Editing a minibinder against a Leptothrix ochracea DUF6174 protein

The starting design is a 78-residue minibinder that rests its beta sheet against the DUF6174 domain-containing protein of Leptothrix ochracea.

Target sequence: MKPIHGWAFSTLLFLLTSCGGSAAPAVPPTTWPAVTDRASAGARWAALGIRSYRFTLHTTCFCLPEEDIVITVQSGSMVSAIYALSGQAVPASRVSTLVATSVEGLLALIDSAAARPAAVLNVTYHPSLGYPQSMYIDWVQNMADDEFGYTVVNLTML

Starting design: QYYYEIILSNYPDNEEAPDYRIEDAELKKEEIKDVLKDLFGKDRVVDVEALQLSEDEFAVLITLDGKYYIVHVRRKKV

Folding the sequences together gives this model.
Amino acid sequence: MKPIHGWAFSTLLFLLTSCGGSAAPAVPPTTWPAVTDRASAGARWAALGIRSYRFTLHTTCFCLPEEDIVITVQSGSMVSAIYALSGQAVPASRVSTLVATSVEGLLALIDSAAARPAAVLNVTYHPSLGYPQSMYIDWVQNMADDEFGYTVVNLTML
Amino acid sequence: QYYYEIILSNYPDNEEAPDYRIEDAELKKEEIKDVLKDLFGKDRVVDVEALQLSEDEFAVLITLDGKYYIVHVRRKKV
Repeated sequence: MKPIHGWAFSTLLFLLTSCGGSAAPAVPPTTWPAVTDRASAGARWAALGIRSYRFTLHTTCFCLPEEDIVITVQSGSMVSAIYALSGQAVPASRVSTLVATSVEGLLALIDSAAARPAAVLNVTYHPSLGYPQSMYIDWVQNMADDEFGYTVVNLTML
Repeated sequence: QYYYEIILSNYPDNEEAPDYRIEDAELKKEEIKDVLKDLFGKDRVVDVEALQLSEDEFAVLITLDGKYYIVHVRRKKV
């Protein structure tokens, strides 16, 4: 005797998401998601395609005081660096030692710090644009004078 | 003489296809929302934020039919 009832199983699956009426609707997002981490920051900044911009780099360290530096990037490359207060050009010898000269450079700096087991790294990102806004880097935990703060101020597109 | 390319990239997957051209003497940041709503339908485009990237380019963050897009609007010389 062959069982005939092998076909009654398909009709039950379509009827009973009875919670569907009160389940969270598949509402389209009405606001863009904020950037909160390094991966989403890199993806957002790259996807926006911002290649020409100006920003001010503020550095805090146990080091000689220096004015904030205004960096101008054009078509993906730094084209000028000037001291924010005096308006004087940053000497070429100092430019070659800057921690970064672009947002991409700052993202690479963060990656370098994250790859070092002894480092401490705290970063905040612009929630819409994805560029690093503030960075705290202690390159070797428990070593005096090896901690740095970096802040990006007044980033504007050109 | 100029025209504008309008390029949609599905975010975060970054799948793009250049879909549209418009001719305009000058397109301003404040006009972008209305241009995109006219192009895609006023009820389909939500959550418009425009960034002027350069004299010749905007990036526009939109929701279109419930998905995120970055729309690049690029001015080109004919």

Binder Asp47, Leu61, Ile62, Tyr68 and Ile70 meet a target loop running from Pro29 to Pro33. Binder Tyr11, Leu51, Leu61 and Ile70 reach a target helix bearing Arg44, Ala47 and Leu48. All structures and changes in binding described here come from computer modelling, with nothing measured. Each design is made from the current lead and compared with it, beginning with the starting design.

1. What does E49A + Y68M do to the starting design? Result: Predicted affinity decreases sharply, and no reliable pose emerges. Binder Tyr68, in strand 5, lies against target Pro29, Thr31, Trp32 and Pro33 and hydrogen-bonds to the Thr31 backbone, while binder Glu49 only grazes target Ser128. Methionine lacks tyrosine's ring and hydroxyl, but either edit could be responsible.

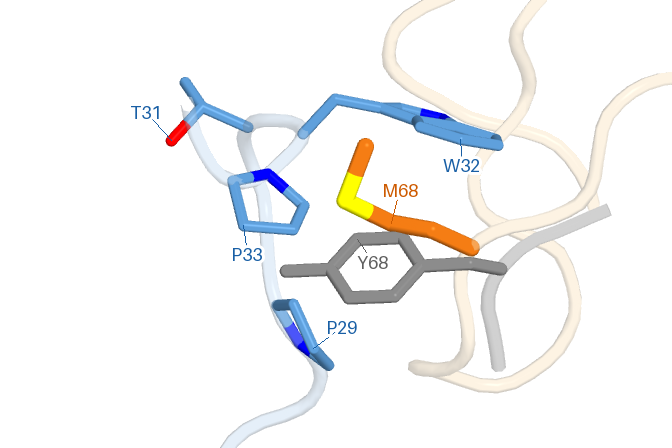
Y68M, overlaid on the earlier pose near target Pro29, Thr31, Trp32 and Pro33, with the old side chain gray, the new one orange and target residues blue. These views use one predicted model apiece and draw its polar contacts as dashes; the discussion ignores those that don't recur across predictions.

2. How does Y11D + L53M fare? Result: There is a large decrease in predicted affinity, with no dependable pose. From a loop, binder Tyr11 contacts target Trp32, Arg44 and Ala47 and hydrogen-bonds to Arg44; binder Leu53 makes only glancing contacts. Aspartate could pair with arginine in principle, but it probably cannot replace the ring's reach and packing. Neither edit is tested alone.

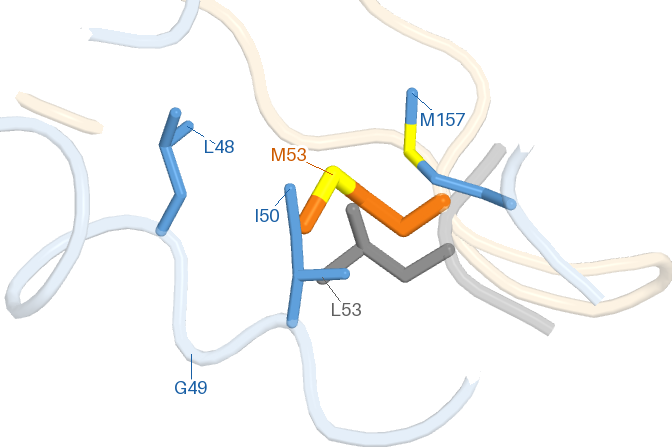
L53M beside target Leu48, Gly49, Ile50 and Met157.

3. What follows from L61W + Y68I, in strands 4 and 5? Result: Predicted affinity decreases steeply, and the model cannot place the binder with confidence. Binder Leu61 fits against target Trp32 and Leu48, where tryptophan may be too bulky. Isoleucine at binder position 68 also removes the ring and hydroxyl, so the cause is ambiguous.

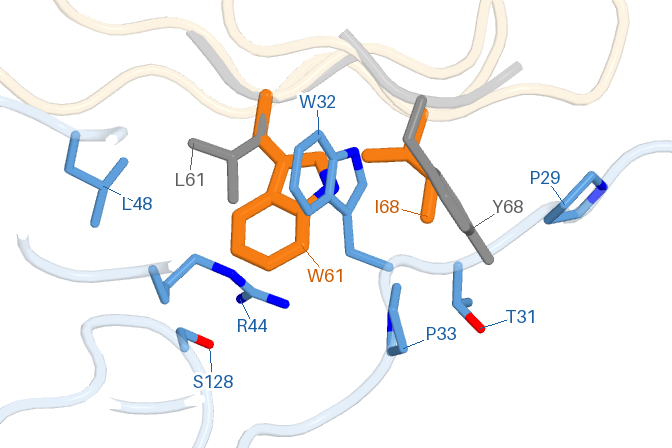
L61W + Y68I, overlaid on the earlier pose near target Trp32, Pro33, Arg44 and Leu48.

4. What happens with Y68P alone? Result: The edit decreases predicted affinity and leaves the pose uncertain. Proline cannot reproduce binder Tyr68's broad contact with the target loop, and it lacks the backbone NH that strands use for pairing. The starting design appears to depend on what tyrosine supplies here.

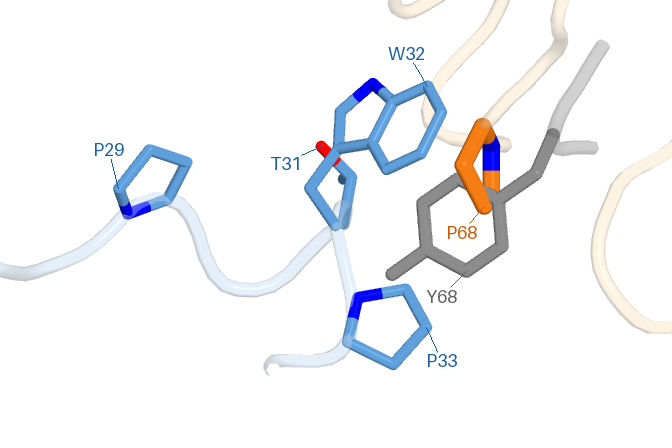
Y68P beside target Pro29, Thr31, Trp32 and Pro33.

5. How does L53K + I62L compare? Result: Predicted affinity increases, and this design becomes the current lead. Binder Leu53, in strand 3, only brushes the target, whereas Lys53 hydrogen-bonds to the backbone of target Leu48 and Gly49 and lies against Ile50. Lysine's amine suits the exposed carbonyls at a helix end. Binder position 62 keeps its backbone bond to target Trp32. Lysine is the likelier contributor, though the edits come together and the pose shifts.

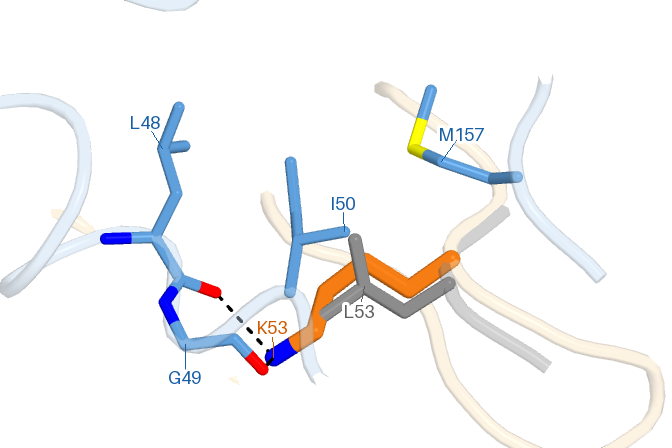
L53K beside target Leu48, Gly49, Ile50 and Met157.

6. What is the effect of D47E, in strand 3? Result: An increase in predicted affinity makes this the current lead, carrying L53K and I62L with it. In the shifted pose, binder Asp47 has no consistent target contact. Glutamate keeps the charge, adds a methylene and just reaches target Thr30. Extra reach may help, but so faint a contact explains little.

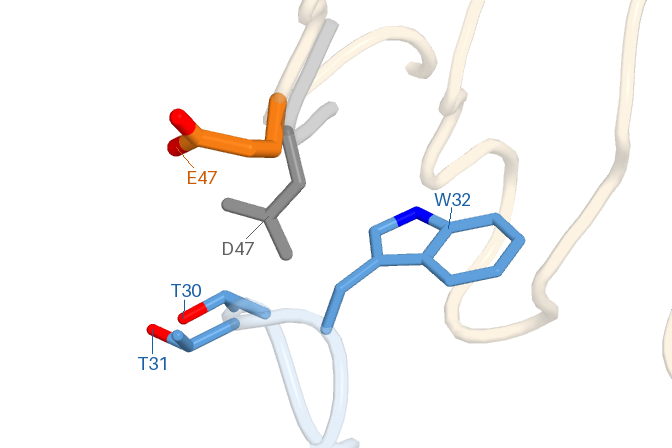
D47E beside target Thr30, Thr31 and Trp32.

7. Where does E49A + I70L take the current lead? Result: Predicted affinity decreases greatly, with no trustworthy pose. Binder Ile70, in strand 5, nestles against target Trp32, Ala47 and Leu48, and leucine's different branching might fit less well. However, this is also the second large loss involving binder Glu49, despite its minimal contact with target Ser128.

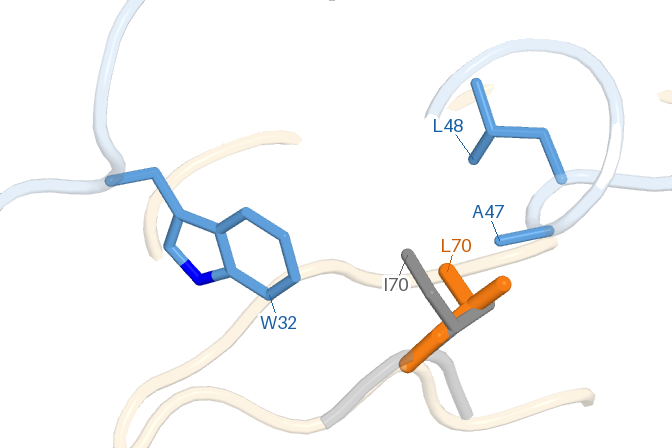
I70L, overlaid on the earlier pose near target Trp32, Ala47 and Leu48.

8. What does E49G do by itself? Result: A large decrease in predicted affinity follows, and the pose is again unresolved. Binder Glu49's light touch on target Ser128 does not account for this. Glycine may loosen strand 3, but the losses with alanine suggest that the glutamate side chain itself could matter, perhaps through its charge.

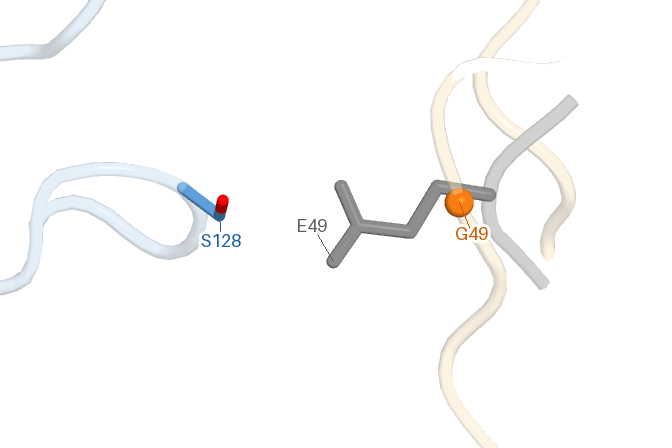
E49G, overlaid on the earlier pose near target Ser128.

9. How does P18A + V46S, in strands 2 and 3, turn out? Result: Predicted affinity increases, and both edits join the current lead. Binder position 18 has no lasting target contact with either residue. Binder Val46 rests on target Thr30, while Ser46 merely skims Pro29. The gains appear elsewhere: binder Glu47 now contacts target Trp32, binder Thr63 hydrogen-bonds to it, and binder His72 meets target Leu48. The sheet may seat more closely, but neither edit can be credited separately.

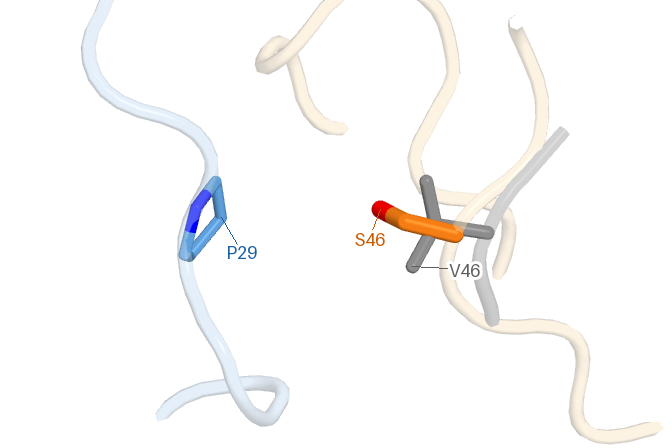
V46S near target Pro29, with the old binder overlaid on the new pose.

10. What comes of S54F, in strand 3? Result: This design decreases predicted affinity by a wide margin. Binder Ser54 lightly touches target Leu158, and Phe54 lies against target Ser52 instead. The contacts do not explain the size of the loss, though a ring with no polar group may be a poor match for this edge of the site.

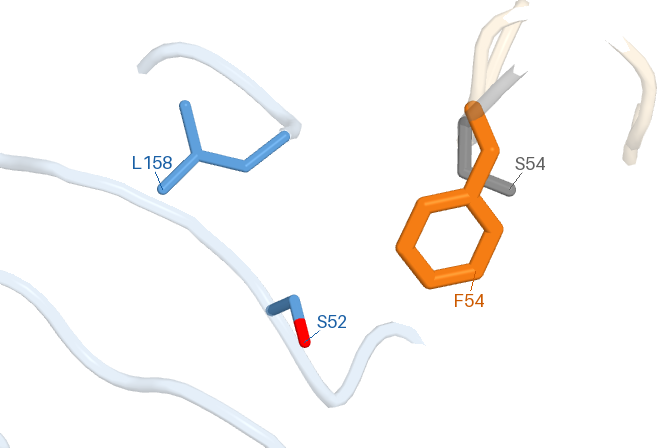
S54F beside target Ser52 and Leu158.

11. How does D38E + F40V, in helix 1, perform? Result: Predicted affinity decreases. Neither original binder residue has a stable target contact, and Glu38 gains none. Binder Val40 meets target Phe14 as the pose shifts. Shrinking a phenylalanine could disturb the binder's own packing, but that is an inference, and the edits are not separated.

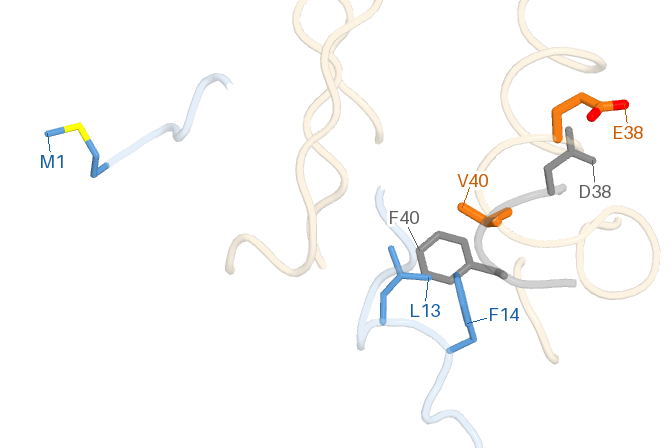
D38E + F40V with target Met1, Leu13 and Phe14.

12. What happens with E23I + L51K? Result: The decrease in predicted affinity is large, and no convincing pose remains. Binder Glu23, in strand 2, makes no regular target contact, whereas binder Leu51, in strand 3, sits against target Leu48 and Leu129. Placing a charge between those leucines is the more plausible cause, although E23I may contribute.

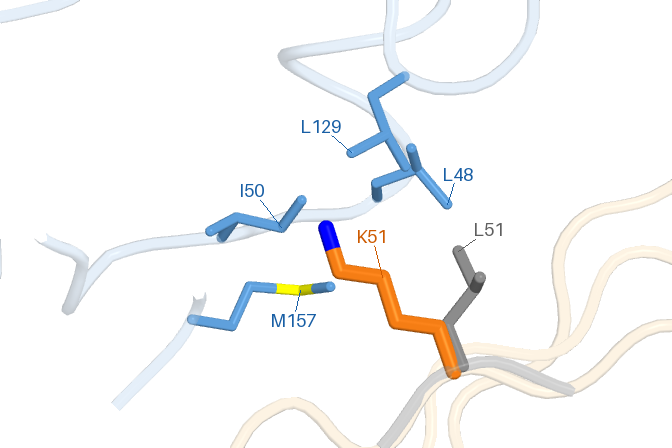
L51K, overlaid on the earlier pose near target Leu48, Ile50, Leu129 and Met157.

13. What does S54Y + I70M bring? Result: Predicted affinity is about unchanged, so the current lead stays. Binder Met70 preserves isoleucine's contacts with target Trp32, Ala47 and Leu48. Binder Tyr54 lies against target Leu158 and hydrogen-bonds to the backbone of Arg51 and Ser52. The pose shifts, with binder Leu51 exchanging target Leu48 and Leu129 for Met157, so gains and losses may cancel. Tyrosine's hydroxyl could explain the contrast with phenylalanine, though I70M clouds that comparison.

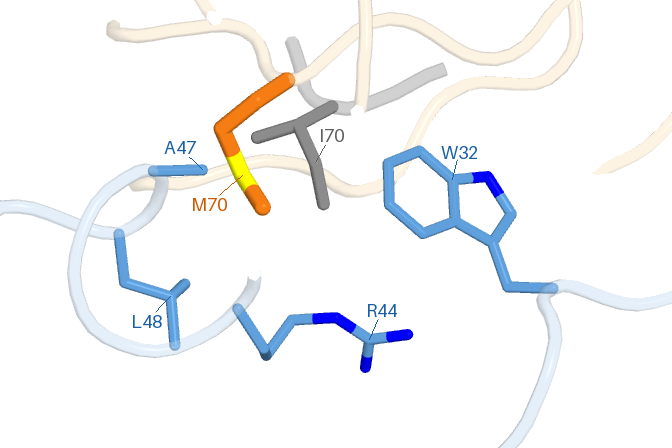
I70M beside target Trp32, Arg44, Ala47 and Leu48.

14. What is the outcome of I22L + E23N, in strand 2? Result: Predicted affinity holds roughly level, and the edits are not kept. The pose moves, but neither binder position engages the target consistently before or after. These sites seem to accept modest changes.

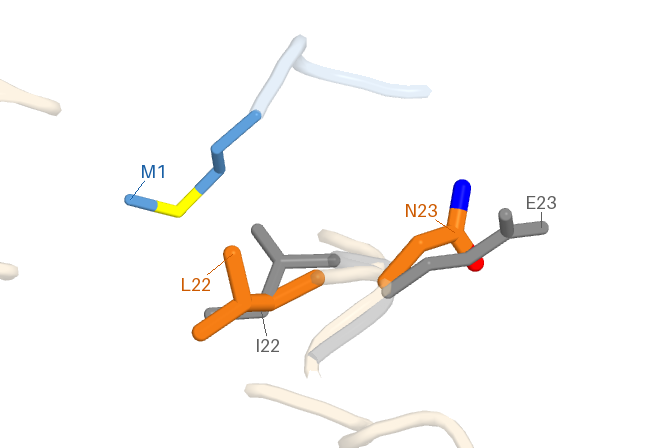
I22L + E23N with target Met1, the old binder overlaid on the new pose.

15. How does I22Y + L61D compare? Result: Predicted affinity decreases drastically, and the binder's placement becomes unreliable. Binder Ile22 has no persistent target contact, but binder Leu61 presses against target Trp32. Aspartate would put a charge on that nonpolar surface. Together with the tryptophan design, this suggests a need for a medium-sized hydrophobic side chain, though both designs carry a second edit.

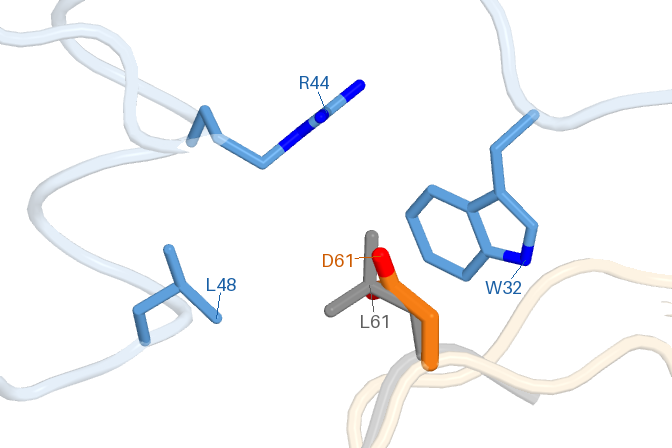
L61D, overlaid on the earlier pose near target Trp32, Arg44 and Leu48.

16. What follows from E26Q + K53M? Result: The pair decreases predicted affinity. Binder Met53 still contacts target Ile50 but cannot make lysine's hydrogen bonds to the Leu48 and Gly49 backbone. Binder Leu62 also loses its backbone bond to target Trp32, and the loop edit E26Q removes a faint contact with target Pro3. The missing amine is the likelier cause.

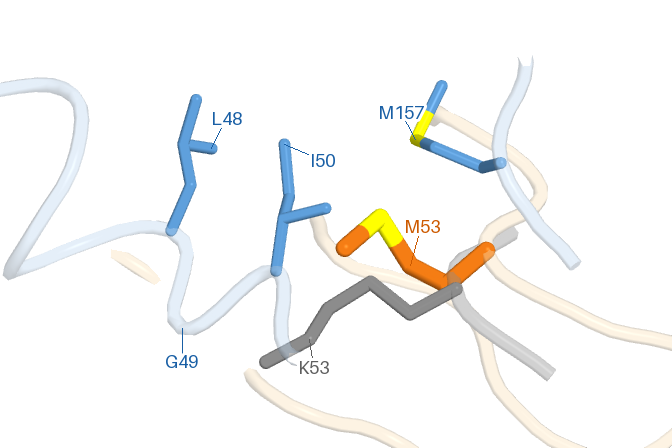
K53M beside target Leu48, Gly49, Ile50 and Met157.

17. What does Y68P do when made in the current lead? Result: Predicted affinity stays about the same, and the current lead is retained. Binder Pro68 still touches target Trp32 but loses tyrosine's contacts with Thr31 and Pro33. As the pose shifts, binder Glu47 and Ile70 lose interactions with target Trp32, and binder His72 leaves target Leu48. In exchange, binder Tyr11 gains target Pro33, and binder Leu51 gains target Ile50 and Met157. Unlike the starting design, this one apparently has enough other support to compensate.

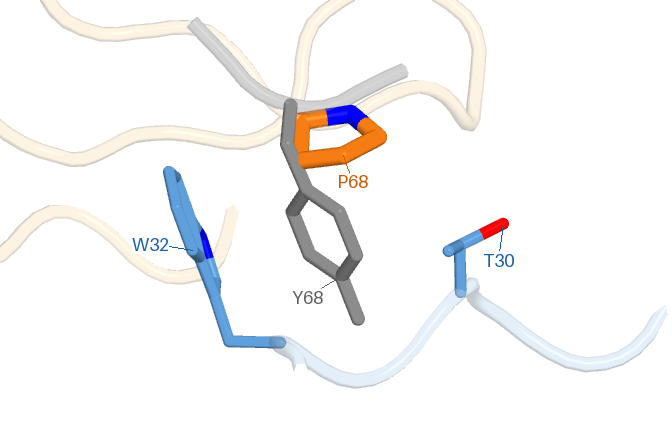
Y68P near target Thr30 and Trp32, with the old binder overlaid on the new pose.

18. How does K53Q fare? Result: Predicted affinity decreases. In a shifted pose, binder Gln53 hydrogen-bonds to the target Leu48 backbone but loses lysine's contacts with Gly49 and Ile50. This single edit supports the inference that lysine's length and positive charge suit the helix end better than a shorter, neutral donor.

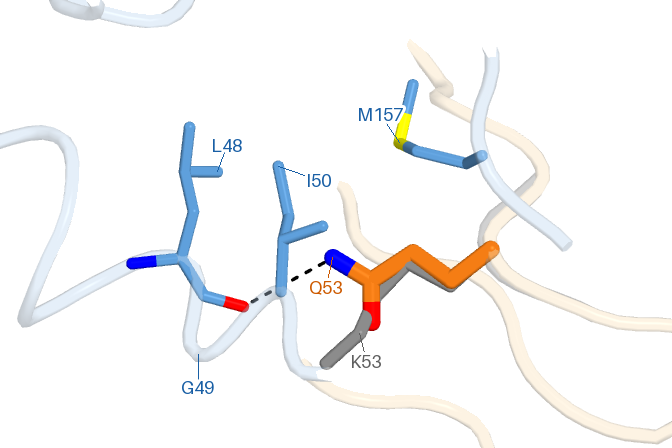
K53Q near target Leu48, Gly49, Ile50 and Met157, with the old binder overlaid on the new pose.

The best design overall is design 9, which carries P18A + V46S + D47E + L53K + I62L. Its predicted affinity is far higher than the starting design's, and its interface is modelled with confidence.

Final design: QYYYEIILSNYPDNEEAADYRIEDAELKKEEIKDVLKDLFGKDRVSEVEALQKSEDEFAVLLTLDGKYYIVHVRRKKV

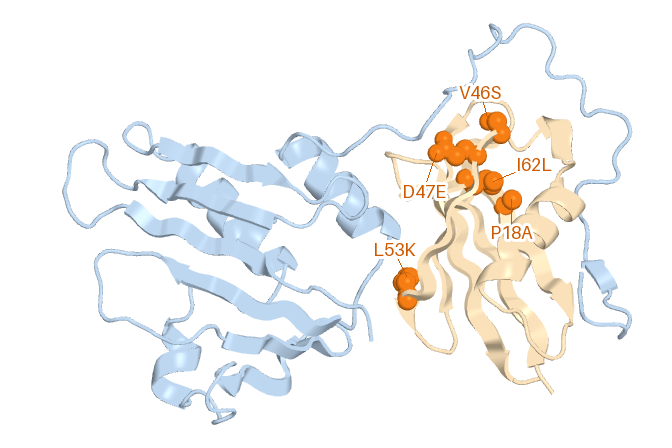
The whole final complex, with the target pale blue, the binder pale orange and side chains that differ from the start as orange spheres.

The predictions favor a binder that surrounds target Trp32 and covers the nearby helix. Binder Tyr11, Leu61, Tyr68 and Ile70 supply aromatic and hydrophobic packing around Trp32, while binder Glu47, Thr63 and the backbone of Leu62 hydrogen-bond to it. Along the target helix, binder Tyr11 bonds to Arg44, binder Asn14 and His72 meet Ala47, and binder Leu51 bridges Leu48 and Leu129. Binder position 53 does best with lysine, whose amine can reach the backbone at the helix end.

The modelled results also favor glutamate over aspartate at binder position 47, Ala18 paired with Ser46, and keeping Glu49 despite its sparse contact. Position 70 accepts methionine alongside Tyr54, and Tyr68 proves replaceable only in the improved design. The changes to avoid are glycine or alanine at 49, phenylalanine at 54, and glutamine or methionine in place of Lys53. On the less certain evidence of paired edits, the predictions also disfavor charges at 11, 51 and 61, tryptophan at 61, and the combination of Glu38 with Val40.